Scientist: A methionine juts from a helix of our target, an HTH gntR-type domain-containing protein from Burkholderiales. The target sequence is MPPQPSQLFSIVPGSTDPIYRQLVDQVRRLVAGGQLAPGDALPSVREVALQLAVNPMTVSKAYGLLELEGLLERRRGIGMIVADRPAGRGGASAAGERLALLRPTLERAAREARELELDPDTVLSLFTTILKESP

The starting minibinder, with two helices, is SEELEEELEELEEEDDILDEMHKALLRLFVRAEARFAGNPEMLARVYSIFRPLFERIWDAEDEVEERIREVAQQL

Here is the predicted structure of the unmutated complex.
Amino acid sequence: MPPQPSQLFSIVPGSTDPIYRQLVDQVRRLVAGGQLAPGDALPSVREVALQLAVNPMTVSKAYGLLELEGLLERRRGIGMIVADRPAGRGGASAAGERLALLRPTLERAAREARELELDPDTVLSLFTTILKESP
Amino acid sequence: SEELEEELEELEEEDDILDEMHKALLRLFVRAEARFAGNPEMLARVYSIFRPLFERIWDAEDEVEERIREVAQQL
């Protein structure tokens, strides 16, 4: 039986991350961590939307993005599954796979920087500083 | 039987067409959502327009996929 959406996903409604981004990131992490293996079925868009009380079009957007990047694929008679050939590994190094996990966070930061009309060089300088700070 | 094999081929063609329609609808929705980013009133209208269209596609996909499973089990 496929796992329940609440067993896979944890949505933070007040987060600055859009819900579709949270879903994308969580699928990526579950696959990278081995909790979702190639061939494993994901719950349907409607099941996720119902149990998490989120807009089903948002879930569809998240699944569609994951399908576009090749992490998920549609299988006839089943629905969405984890792809048998992990998409992030088509020619990418192990570091490239880890960078792909970070990409959604950086995309959000870039959007916010553009909304604040910040100069790209200033943003890069700030990010470099943040990377050098002790945790 | 030949009838079941023919039905399976037709169902698979329908499933392919529905998949293409689903992807096209998703692309349109994403563009509309992006166009009206920052405008909550217009976003609500985008959602209300697209929601029933997605629901029709999801219903059709579920029906076709279930029938594919039934026919395949009989073969």

How should I read the outcomes of editing it?

Colleague: Every structure and binding outcome here is a computer prediction, with nothing measured. Each mutant is built on and compared with the working design, the best so far.

Scientist: Binder F29, in the first helix, rests against that methionine, the target's M57. What does F29->Y do?

Colleague: Predicted binding is essentially unchanged, so F29 stays. Tyrosine also rests on M57, and its hydroxyl apparently adds little.

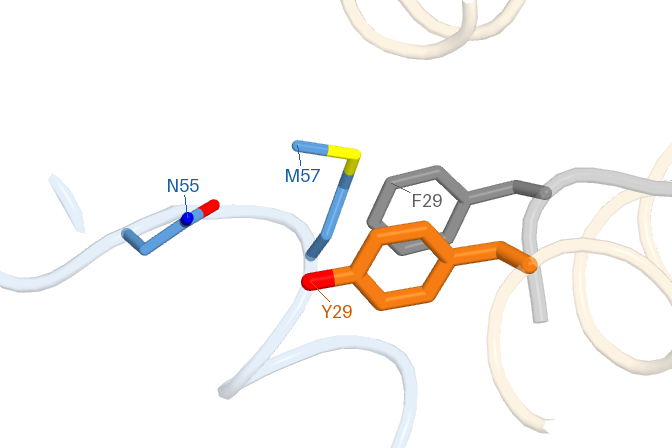
F29->Y beside N55 and M57, with the old side chain gray, the new orange and target residues blue. In every panel, a dashed line is a polar contact in that particular model; the text goes by what most predictions agree on, which may be fewer bonds.

Scientist: And H22->Y + R51->G + W58->Y? H22 grazes target S60, while in the second helix R51 lies against target P56 and M57, and W58 against V45, R46 and P56.

Colleague: That mutant comes out behind in the prediction. It has no reliable placement on the target, so the contacts cannot say why.

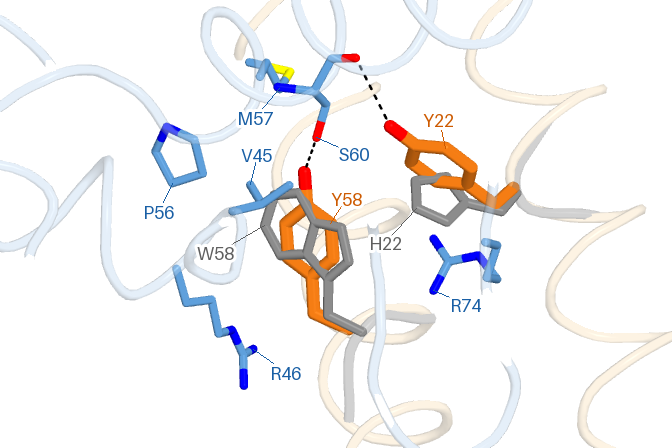
W58->Y and H22->Y near target V45, R46, P56 and S60.

Scientist: What about Y47->K + D59->N + E65->K? Y47 touches target M57, and D59 and E65 form salt bridges with target R46 and R74, respectively.

Colleague: It is expected to reduce affinity. Its position is uncertain, but trading acids for lysines may suit this arginine-rich surface poorly.

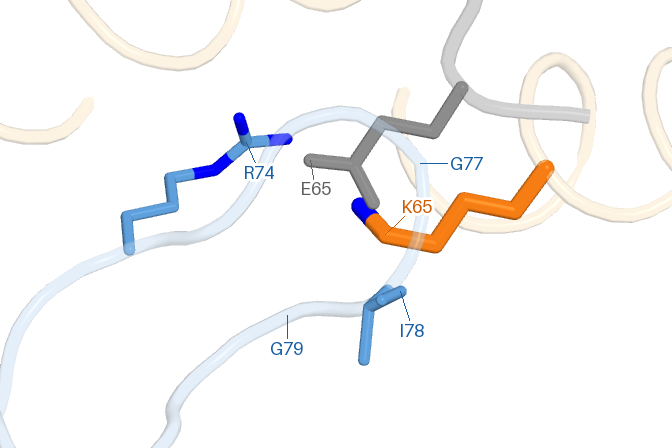
E65->K near target R74 and G77.

Scientist: Binder E33 pairs with target K61. How does E33->R fare?

Colleague: It is predicted to impair binding severely. No dependable arrangement emerges, plausibly because an attraction becomes a repulsion between positive charges.

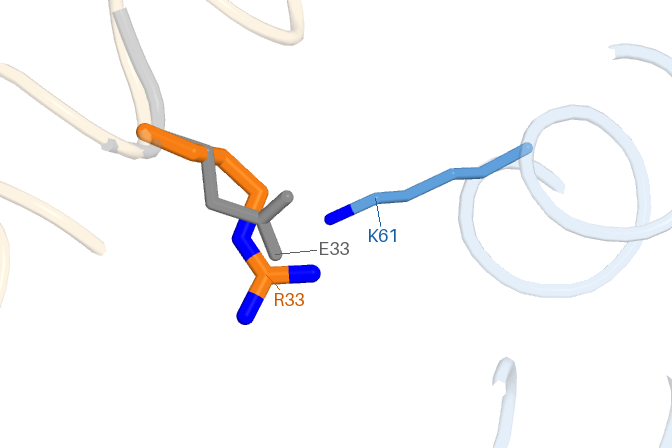
E33->R near target K61, overlaid on the earlier design's pose.

Scientist: A72, late in the second helix, has no lasting contact. What happens with A72->W?

Colleague: It comes out ahead in the prediction and becomes the working design. The tryptophan lies against the target loop at R76 and G77, probably covering surface alanine cannot reach. Binder D15 gains a salt bridge to R76, while E12 trades its own for a backbone hydrogen bond.

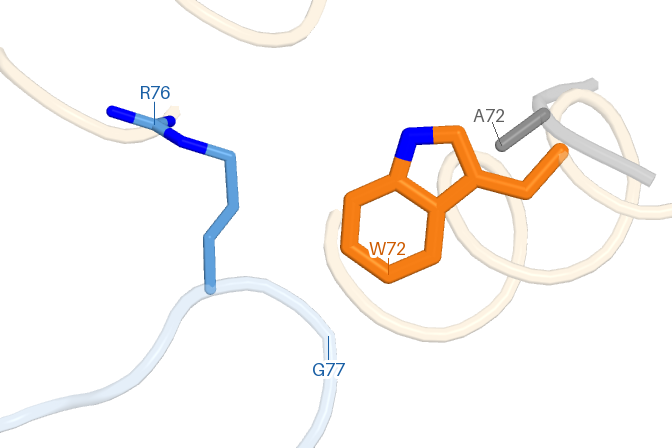
A72->W beside target R76 and G77.

Scientist: Take D15->L + F50->V + E65->K. D15 pairs with target R74 and R76, F50 brushes M57, and E65 contacts R74, R76 and G77.

Colleague: This is expected to reduce affinity sharply. The modelled complex is unreliable, though losing two acids beside arginines is a plausible cause.

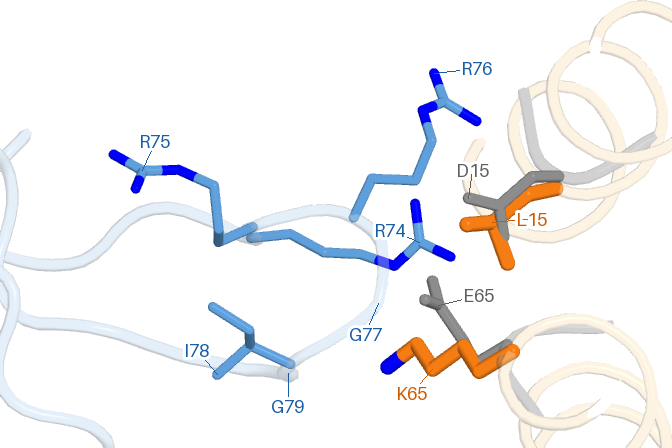
E65->K and D15->L near target R74, R76 and G77, overlaid on the earlier pose.

Scientist: And D19->Y + K23->H + R69->K? D19 touches target R74 and sits near the like-charged E67, K23 pairs with E67, and R69 hydrogen-bonds to the G77 backbone.

Colleague: The mutant comes out far behind in the prediction. Y19 hydrogen-bonds to E67, but H23 and K69 scarcely reach their partners. Those lost links may outweigh the gain, though no single edit can be blamed.

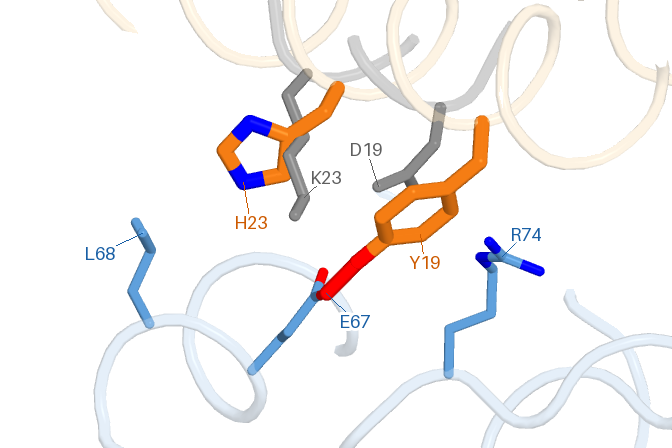
D19->Y and K23->H near target E67, L68 and R74.

Scientist: What of E6->A + R51->G + D62->E? E6 has no regular partner, R51 covers target P56 and M57, and D62 pairs with R46.

Colleague: The prediction is about level, so the working design stands. G51 hardly meets M57, E62 keeps the salt bridge, and binder E55 gains a backbone hydrogen bond with R46. R51 seems dispensable, at least in this combination.

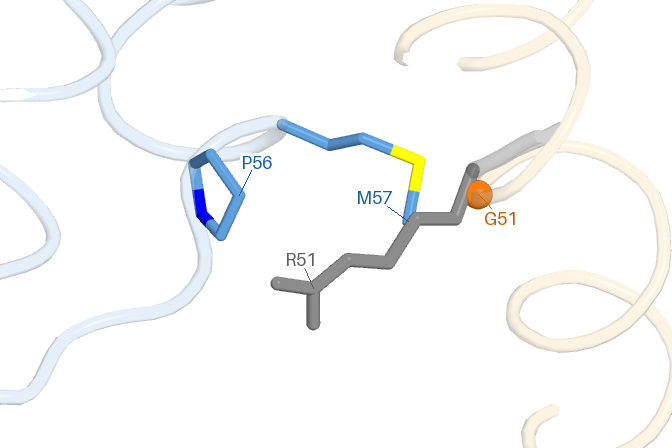
R51->G beside target P56 and M57.

Scientist: Binder E65 pairs with target R74, leans on R76 and hydrogen-bonds to the G77 backbone. What does E65->D give?

Colleague: It is predicted to improve binding greatly and is carried forward. Aspartate keeps both polar links and nestles against G77 instead of R76. A shorter acid may fit the loop more snugly, though the contacts change little for so large an effect.

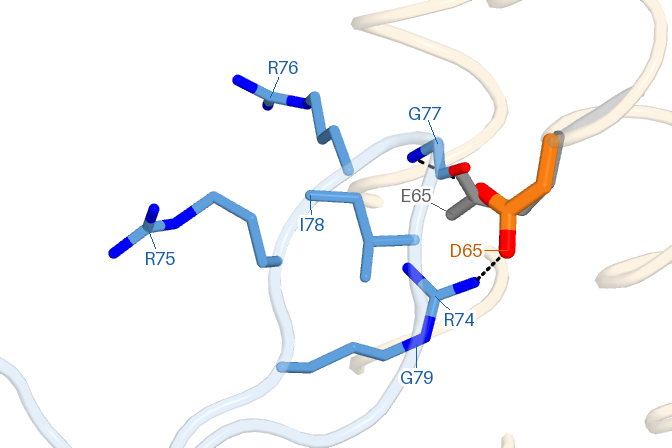
E65->D beside target R74, R76 and G77.

Scientist: How about W58->Y alone, where the tryptophan covers target V45, R46 and P56?

Colleague: Expected affinity is much reduced. Tyrosine keeps those neighbors and even adds hydrogen bonds to S60 and the P56 backbone. Presumably these cannot replace tryptophan's broader nonpolar face.

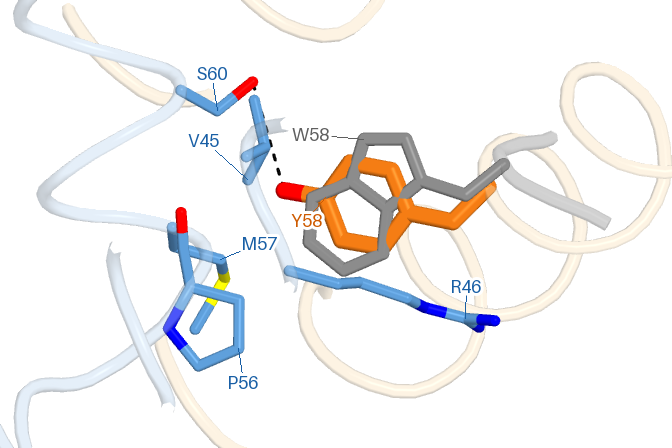
W58->Y among target V45, R46, P56 and S60.

Scientist: Consider D15->E + K23->R + E61->L. D15 pairs with target R74 and R76, K23 pairs with E67, and E61 touches R74.

Colleague: Together they are expected to enhance affinity, and all three join the working design. E15 holds R76 and bonds to the G77 backbone, a link binder D65 loses. R23 keeps E67 and lies against R74 despite their like charges, while L61 has no consistent contact. Longer reach may help, but the credit cannot be divided.

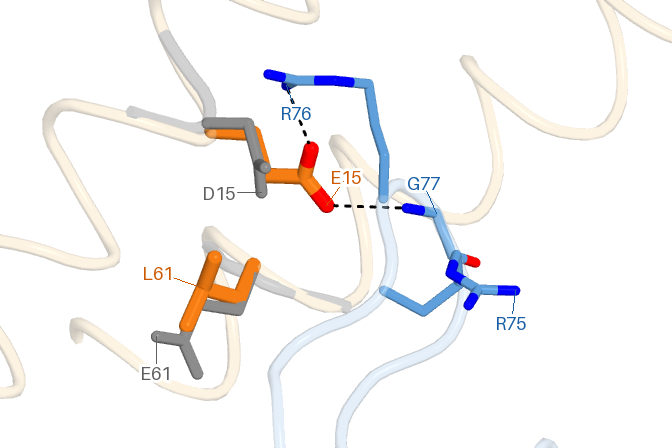
D15->E and E61->L near target R75, R76 and G77, with the old binder overlaid on the new pose.

Scientist: And R23->Q + R31->Y + R51->K? R23 contacts target E67 and R74, R31 has no stable partner, and R51 touches P56 and M57.

Colleague: That comes out behind in the prediction. K51 keeps both neighbors and Y31 remains unengaged, but Q23 only skims E67, making the lost salt bridge the likeliest suspect.

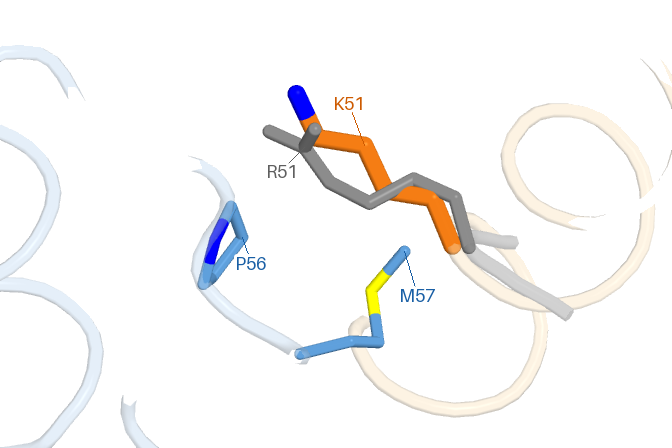
R51->K beside target P56 and M57.

Scientist: What if that arginine over target P56 and M57 turns aromatic, with R51->W?

Colleague: The edit is predicted to impair binding. Tryptophan touches the same two residues, so the contacts offer no explanation, although its rigid bulk may fit poorly.

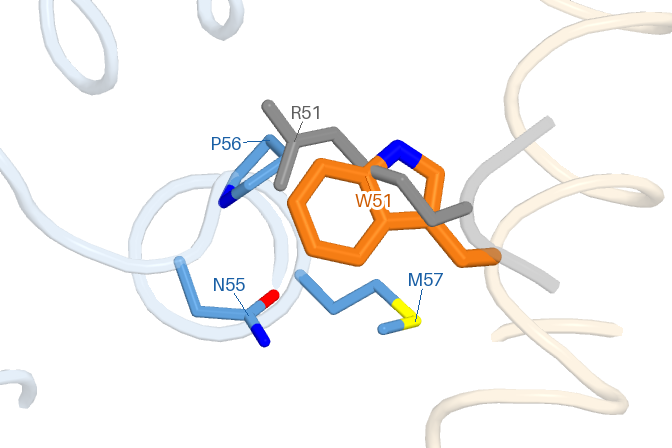
R51->W near target N55, P56 and M57.

Scientist: Binder D62 pairs with target R46. What does D62->E do by itself?

Colleague: Expected affinity holds about steady, and D62 stays. The salt bridge survives, suggesting that either acid can reach R46.

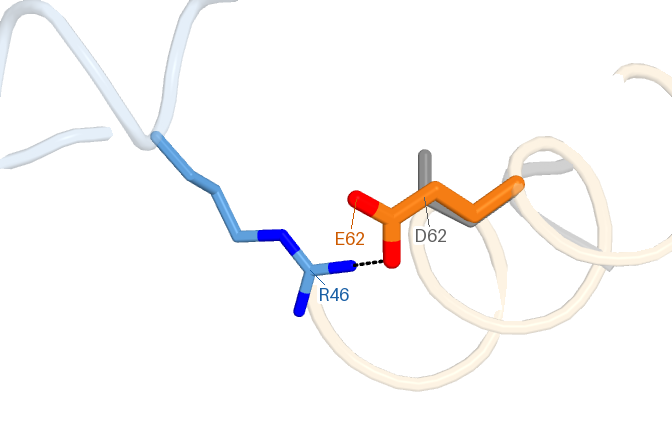
D62->E beside target R46.

Scientist: Then D19->F + W58->Y + D62->E? D19 now has a salt bridge and backbone hydrogen bond with target R74, W58 covers V45, R46 and P56, and D62 pairs with R46.

Colleague: In the prediction it comes out a long way behind. F19 merely leans on R74, E62 keeps its bridge, and Y58 bonds to S60 but leaves P56. Given its showing alone, W58->Y probably contributes.

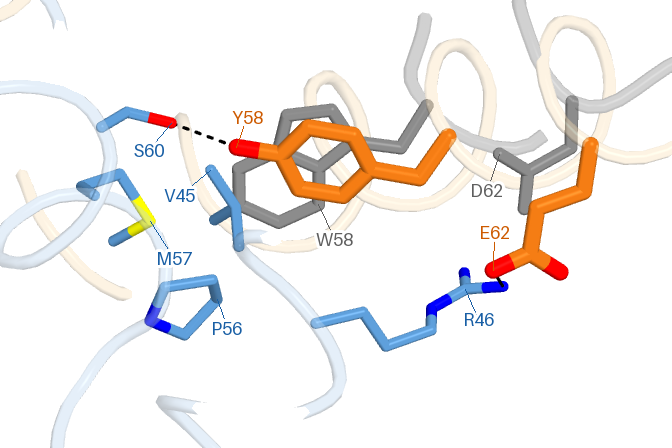
W58->Y and D62->E near target V45, R46, P56 and S60.

Scientist: Binder D59 also pairs with target R46. How does D59->S compare?

Colleague: It is expected to reduce affinity. Short, neutral serine only grazes R46, so the missing charge pair is the probable cause.

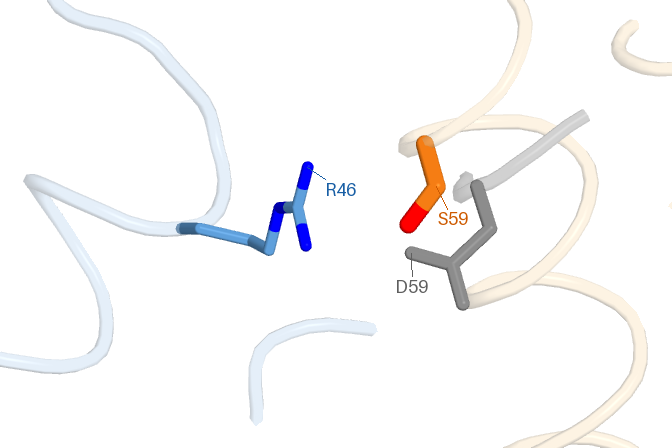
D59->S beside target R46.

Scientist: What about D19->W, replacing the aspartate bonded to target R74?

Colleague: Predicted binding scarcely moves, so D19 remains. Tryptophan spreads over target R74 and M80, perhaps making up in packing for the polar links it loses.

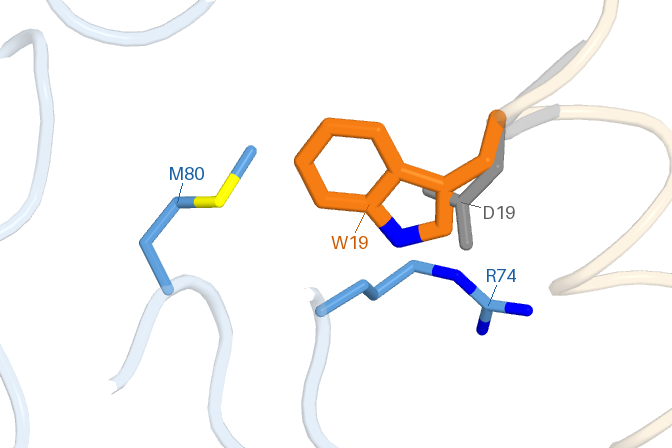
D19->W beside target R74 and M80.

Scientist: Binder L26 sits against target S60 and K61. What follows from L26->V?

Colleague: It is predicted to impair binding substantially. Valine touches only S60, and binder E12 and E15 each lose a link to R76. The shorter side chain may leave a gap that unsettles the first helix.

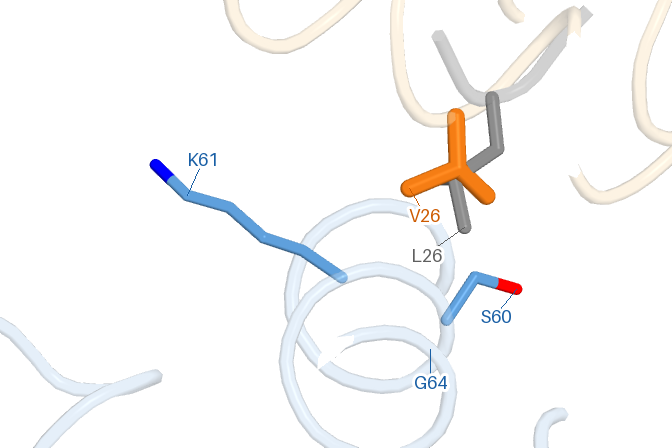
L26->V near target S60, K61 and G64.

Scientist: Binder R69 hydrogen-bonds to the backbone of target G77. And R69->Y?

Colleague: A large reduction in affinity is expected. Tyrosine makes no sustained contact, suggesting that arginine's long, flexible hydrogen-bond donor matters here.

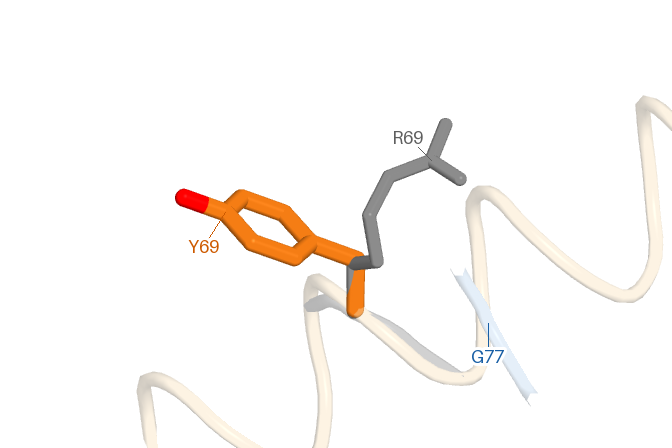
R69->Y near target G77, with the old binder overlaid on the new pose.

Scientist: Which design is best overall?

Colleague: The one carrying D15->E + K23->R + E61->L + E65->D + A72->W. It comes out far ahead of the start in the prediction, with a confidently modelled interface. Its sequence is SEELEEELEELEEEEDILDEMHRALLRLFVRAEARFAGNPEMLARVYSIFRPLFERIWDALDEVDERIREVWQQL

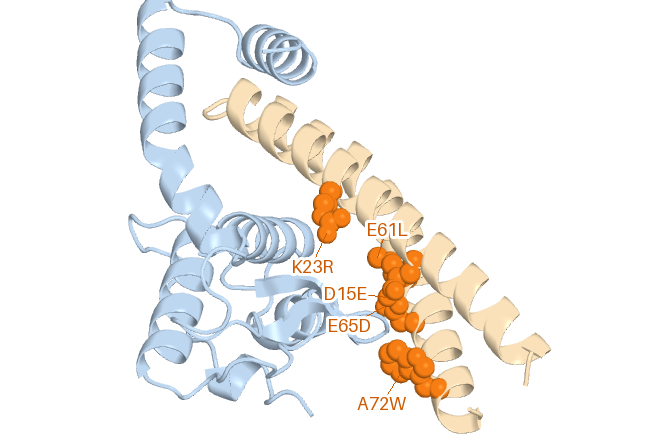
The final complex, target pale blue and binder pale orange, with side chains changed from the start as orange spheres.

Scientist: So what does this target want from a binder?

Colleague: The predictions favor large nonpolar side chains on its helices: binder W58 over target V45, R46 and P56, L26 against S60 and K61, and phenylalanine or tyrosine at binder position 29 on M57. Around these they favor complementary charges, with binder E33 facing target K61, D59 and either acid at 62 facing R46, and a positive residue at 23 facing E67.

At the target's R76 and G77 loop, they favor binder W72 for packing, the short acid D65, and R69 for its backbone hydrogen bond, with acids such as E15 and D16 near R76. Binder position 19 tolerates aspartate or tryptophan.

They argue against shrinking W58 or L26, neutralizing D59, reversing the charge of E33, or placing tryptophan at 51 or tyrosine at 69. Extra hydrogen bonds, as with tyrosine at 58, need not make up for a smaller packing surface.